Designing a minibinder against a Caulobacter lasso peptide B2 protein

A tryptophan, its broad ring set in a loop beside a proline and a phenylalanine, marks the binding site on this target, a lasso peptide biosynthesis B2 protein (possibly one domain of it) from an unclassified Caulobacter. All structures and changes in binding here are computed, not measured.

Target: MGLVLSDHVHAVAIDADVVFLDVHADVYYCLVGAGEVMAFSSDGSLIMNDPRAADALIEAGLLTVGDPRRTLALPPRATRGLVSRGVGVTPARVARAWRANLRAAAAVEALSFAQLIDLVSQDAPSLNAMTAERIGASALEREAARFARQAAWLPRDGVCLMRSLQQLFYLRAYGFRPNWVFGVRTWPFQAHCWLQAGTTVLDDTVEHVSAYAPILAI

Starting minibinder: VKRFYRDGDIPSDRFVFIYFLRYDGELNILIVTVEFDDDSVDVDAEYDGEDSEPEIEVDIEDDDDTRTVTIRVFVGDNVLELVFIIRR

Every swap is in the binder and is made on the best design so far, which changes only when a variant is kept.

Trial 1. Problem: Pro11Thr replaces a loop proline that has no steady target contact. Where does the variant stand against the starting design in predicted binding? Solution: Ahead, so it is kept. Thr11 and the binder's Ser12 backbone gain hydrogen bonds to target Asp26. Threonine offers donors that proline lacks, which probably suits this acidic spot.

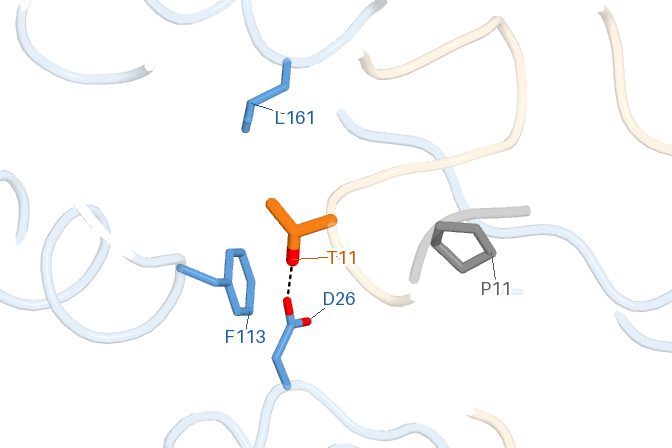
Pro11Thr near target Asp26, Phe113 and Leu161, with the old side chain gray (overlaid on the new pose), the new one orange and target residues blue. Throughout, dashed lines are the polar contacts of just the one model drawn; a bond that most other predictions lack is treated as absent in the text.

Trial 2. Problem: Consider Tyr5Phe + Phe17Asn + Leu27Lys. Tyr5 makes no lasting contact, Phe17 rests on target Cys30, and Leu27 lies against target Asp50, its backbone bonding to target Arg52. Is the predicted association weakened or strengthened? Solution: Greatly weakened, and the binder cannot be placed reliably. Losing two hydrophobic contact residues is a plausible cause, though no swap is isolated.

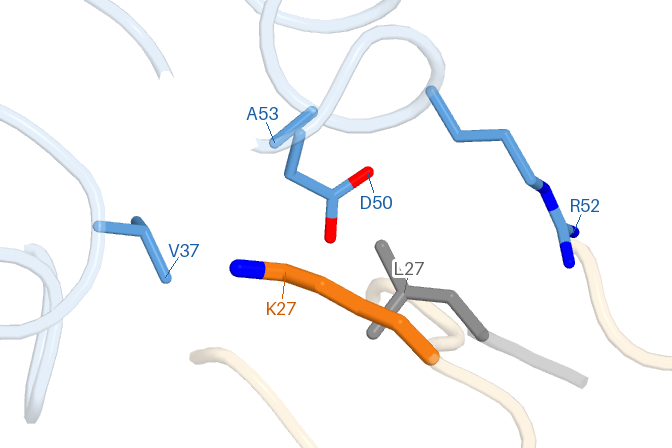
Leu27Lys with target Val37, Asp50, Arg52 and Ala53.

Trial 3. Problem: Lys2 and Gly8 have no steady contacts, while Arg14 lies against target Val27. Briefly: Lys2Glu + Gly8Ala + Arg14Asn and predicted binding? Solution: They impair it. Glu2 reaches target Trp187 and Ala8 finds no partner. Asn14 only grazes target Val27 and Tyr28, and binder Ser12 loses its hydrogen bond. Asparagine may be too short here.

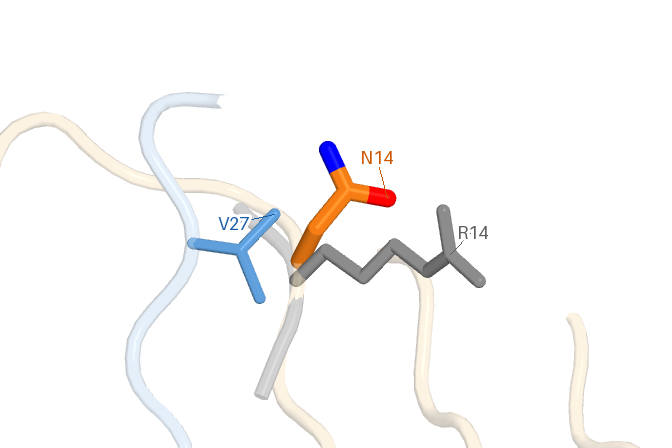
Arg14Asn beside target Val27.

Trial 4. Problem: Ile85Glu changes a residue in the last strand that rests on target Pro188. Where does the variant stand in predicted binding? Solution: About level with the best design so far, which stays. Glu85 still meets that proline, suggesting that glutamate's carbon stem can supply the contact.

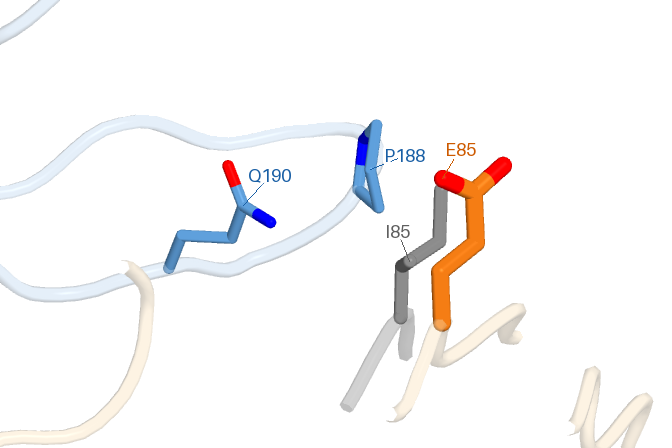
Ile85Glu with target Pro188 and Gln190.

Trial 5. Problem: Take Leu27Asn + Ile29Asp + Glu81Gln. Leu27 contacts target Asp50 and Arg52, Ile29 brushes target Arg52 and Ala56, and Glu81 brushes target Trp187. Does the modelled association weaken or strengthen? Solution: It weakens sharply. Asn27 keeps the backbone bond but not the packing, Asp29 loses touch, and Gln81 changes little. Binder Ser12's bond also goes. Polar residues may suit the second strand poorly, as trial 2 also suggests.

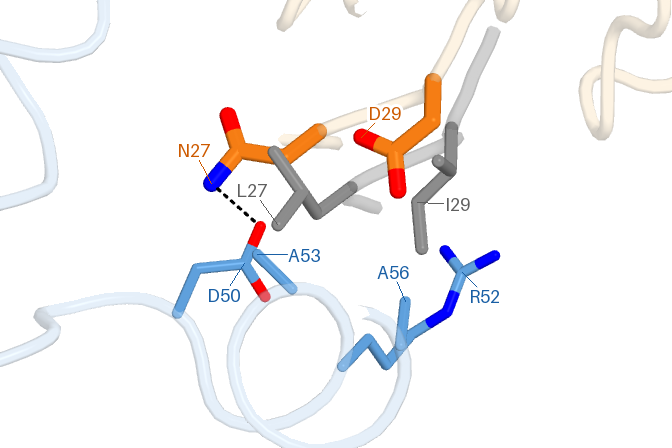
Leu27Asn and Ile29Asp with target Asp50, Arg52, Ala53 and Ala56.

Trial 6. Problem: Tyr19 covers target Val32, and Phe84 has no steady partner. What do Tyr19Ser + Phe84His do to predicted binding? Solution: They impair it. Ser19 scarcely reaches the valine and His84 finds no partner. The binder shifts, bringing its first helix onto target Trp187 and Cys30 and losing the Ser12 bond. Serine is probably too small to cover the valine.

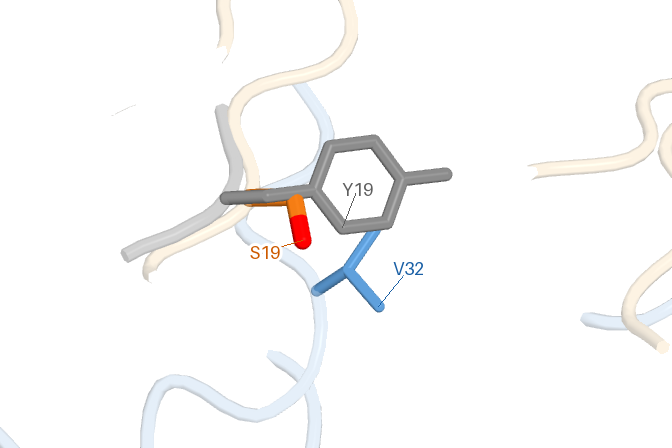
Tyr19Ser beside target Val32.

Trial 7. Problem: Arg87Phe alters a residue near the chain's end with no lasting target contact. Where does this leave predicted binding? Solution: Behind the best design so far. Phe87 also stays clear of the target. Binder Ser12's bond disappears, but the contacts do not explain why.

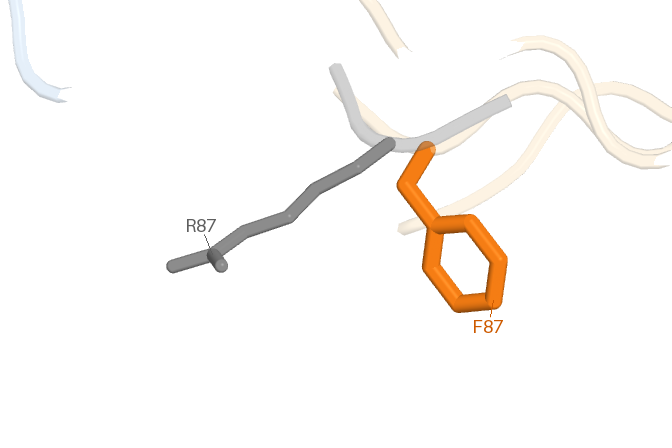
Arg87Phe, with no target residue close enough to draw.

Trial 8. Problem: Phe17Leu removes the first-strand ring that rests on target Cys30. Does it weaken or strengthen the computed association? Solution: It weakens it. The binder shifts: Leu17 meets target Val32, Phe15 takes over the cysteine, Lys2 and Phe4 reach target Trp187, and Ser12's bond is lost. The ring seems to help seat the strand.

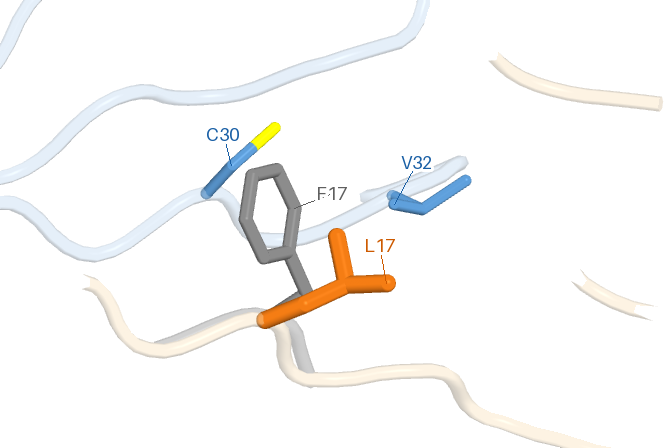
Phe17Leu with target Cys30 and Val32.

Trial 9. Problem: Arg6, in the first helix, just grazes target Val159. Briefly: Arg6Trp and predicted binding? Solution: It impairs it. Trp6 settles against target Phe189 and Ala191, and binder Ile29 against target Arg52, but the pose moves. Accommodating the bulky ring may cost more than these contacts return.

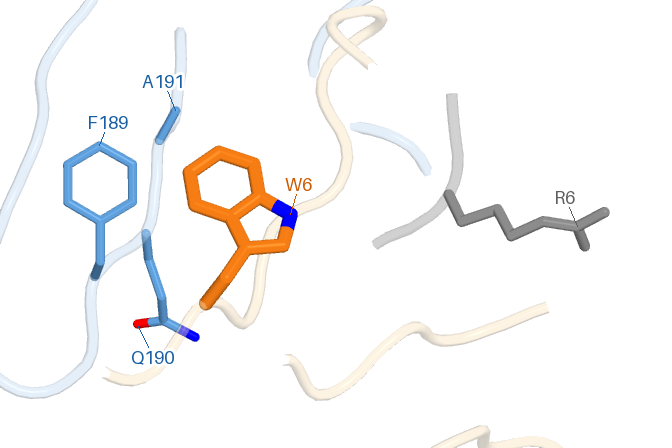
Arg6Trp, with the old binder overlaid on the new pose, near target Phe189, Gln190 and Ala191.

Trial 10. Problem: Tyr5Leu changes a helix residue with no steady target contact. Is the variant predicted to stand ahead of or behind the best design so far? Solution: Behind. Leu5 touches target Pro188 and Gln190 and pairs backbones with target Phe189, while Lys2 reaches target Trp187. However, binder Phe15 leaves target Tyr28 and the Ser12 bond goes, losses that may outweigh the gains.

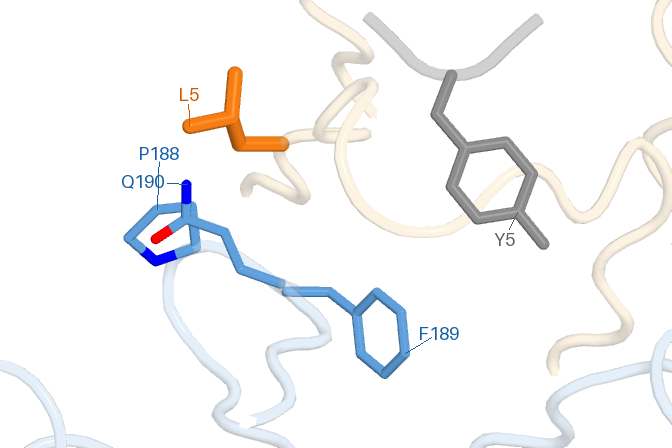
Tyr5Leu, with the old binder overlaid on the new pose, near target Pro188, Phe189 and Gln190.

Trial 11. Problem: Neither residue replaced in Tyr5Phe + Leu82Arg holds a steady target contact. Does the pair weaken or strengthen the predicted association? Solution: It strengthens it, and both swaps are kept. Arg82 hydrogen-bonds to the backbone of target Thr186, and Phe5 brushes target Val159. The pose shifts, so binder Val1 pairs backbones with target Val108 and Leu111 and touches target Ser112, while Ser12 leaves target Asp26. The new anchors probably help, but the credit cannot be divided between the swaps.

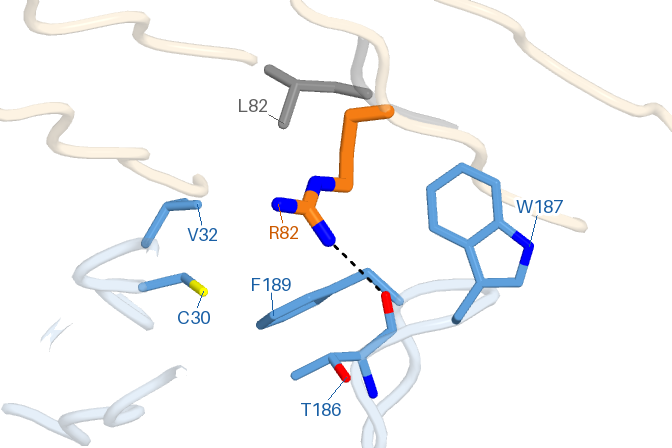
Leu82Arg with target Cys30, Val32, Thr186, Trp187 and Phe189.

Trial 12. Problem: Asp9 now hydrogen-bonds to target His192, His208 and Tyr212. Asn28 and Ile29 skim target Arg52, and Ile29 also target Ala56. How do Asp9Arg + Asn28Glu + Ile29Leu affect predicted binding? Solution: They impair it. Arg9 makes only a backbone bond, to target Ala191. Glu28 loses contact, Leu29 skims the alanine, and binder Val1 detaches, though Thr11 and Ser12 gain packing. The histidines and tyrosine likely prefer a carboxylate acceptor.

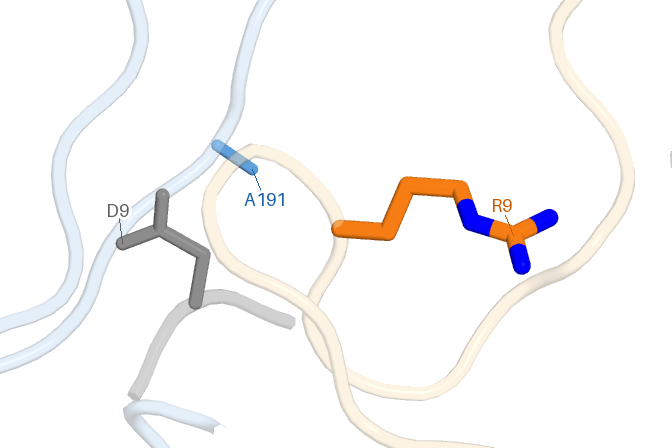
Asp9Arg, with the old binder overlaid on the new pose, beside target Ala191.

Trial 13. Problem: Consider Arg3Ala + Ile18Val + Arg82Ile. Arg3 forms a salt bridge with target Asp26, and Arg82 bonds to target Thr186. Ile18 rests on target Leu31 and pairs backbones with target Cys30 and Val32. Where does the variant stand in predicted binding? Solution: Behind the best design so far. Val18 preserves its contacts, but Ala3 merely touches target Pro188, Ile82 has no partner, and binder Val1 lets go as the pose shifts. Losing the arginines' polar links is the likelier cause.

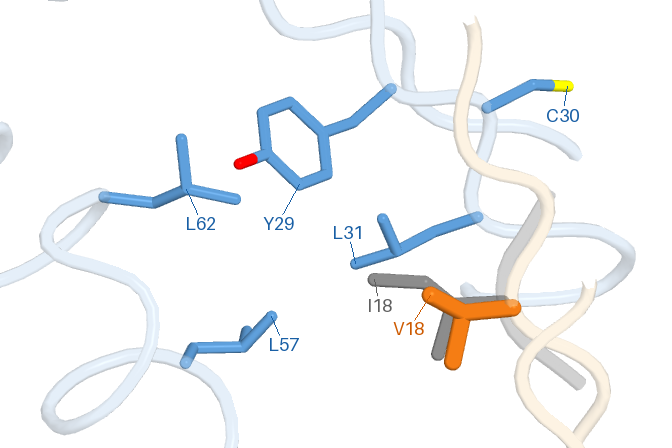
Ile18Val with target Tyr29, Cys30, Leu31, Leu57 and Leu62.

Trial 14. Problem: Val16 lies against target Tyr29 and pairs backbones with target Tyr28 and Cys30. Does Val16Phe weaken or strengthen the modelled association? Solution: It weakens it. Phe16 keeps those contacts and adds target Val27, yet binder Asp9 loses target His208 and binder Leu27 loses target Ala53. The larger ring may nudge other contacts apart.

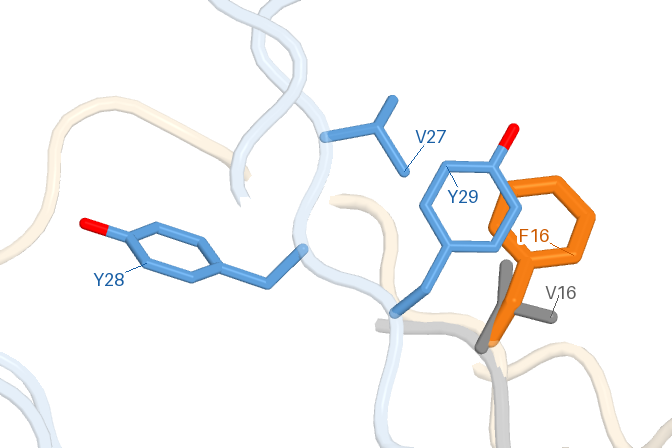
Val16Phe with target Val27, Tyr28 and Tyr29.

Trial 15. Problem: Arg3 pairs with target Asp26, and Phe20 nestles against target Leu31, Val37 and Ala53. Briefly: Arg3Trp + Phe20Trp and predicted binding? Solution: They impair it. Trp20 keeps the same partners, Trp3 has none, and the shifted binder releases Val1. As in trial 13, the lost salt bridge is a suspect, though it is not tested alone.

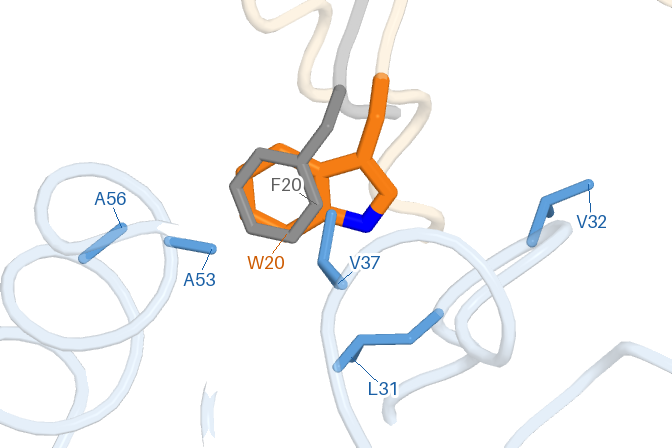
Phe20Trp with target Leu31, Val32, Val37, Ala53 and Ala56.

Trial 16. Problem: Take Gly8Ala + Ile10Met + Phe15Tyr. The backbones of Gly8 and Ile10 bond to target His192 and Ala191 respectively, and Phe15 rests on target Tyr28 and Phe189. Where does the variant stand in predicted binding? Solution: Ahead, and all three swaps are kept. Met10 and Tyr15 preserve their contacts, while Ala8 trades its bond for light touches on target Gly158, Val159, Cys160 and His192. The contacts do not clearly explain the gain, and Gly8Ala also appears in the unsuccessful trial 3.

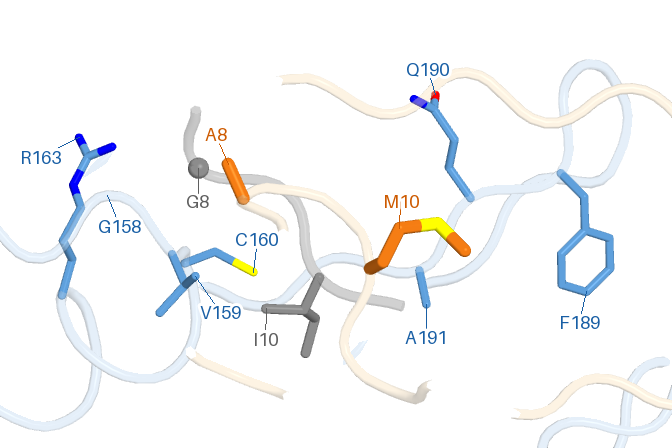
Ile10Met and Gly8Ala with target Gly158, Val159, Cys160, Arg163, Phe189, Gln190 and Ala191.

The best design overall carries Tyr5Phe + Gly8Ala + Ile10Met + Pro11Thr + Phe15Tyr + Leu82Arg. It is predicted to bind far better than the start, with a confidently modelled interface.

Final sequence: VKRFFRDADMTSDRYVFIYFLRYDGELNILIVTVEFDDDSVDVDAEYDGEDSEPEIEVDIEDDDDTRTVTIRVFVGDNVLERVFIIRR

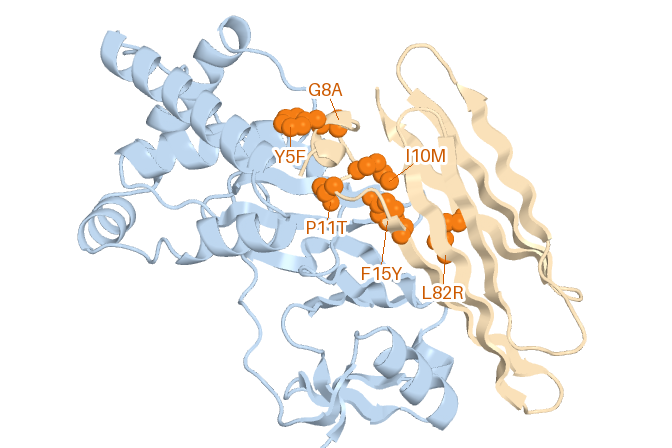
The final complex, with the target pale blue, the binder pale orange and side chains that differ from the start as orange spheres.

The predictions favor a binder strand, positions 14 to 20, paired with the target's backbone from Tyr28 to Val32. It carries aromatic rings at 15, 17, 19 and 20 and branched hydrophobic residues at 16 and 18, with leucine nearby at 27. Binder positions 82 to 85 line the target's Thr186 to Gln190 stretch, and position 85 tolerates glutamate.

Around this core, they favor matched polar groups: binder Arg3 for target Asp26, Asp9 for target His192, Arg82 for the target's Thr186 backbone, and Thr11, which finally bonds to target Tyr28. Binder Arg22 and Asp48 form salt bridges with target Asp50 and Arg52, though neither is varied.

The predictions argue against shrinking the rings at 17 and 19, putting polar residues at 27 and 29, or removing those polar partners, although much of this evidence comes from combined swaps. They also disfavor bulky rings at 6 and 16, where added contacts come with weaker computed binding.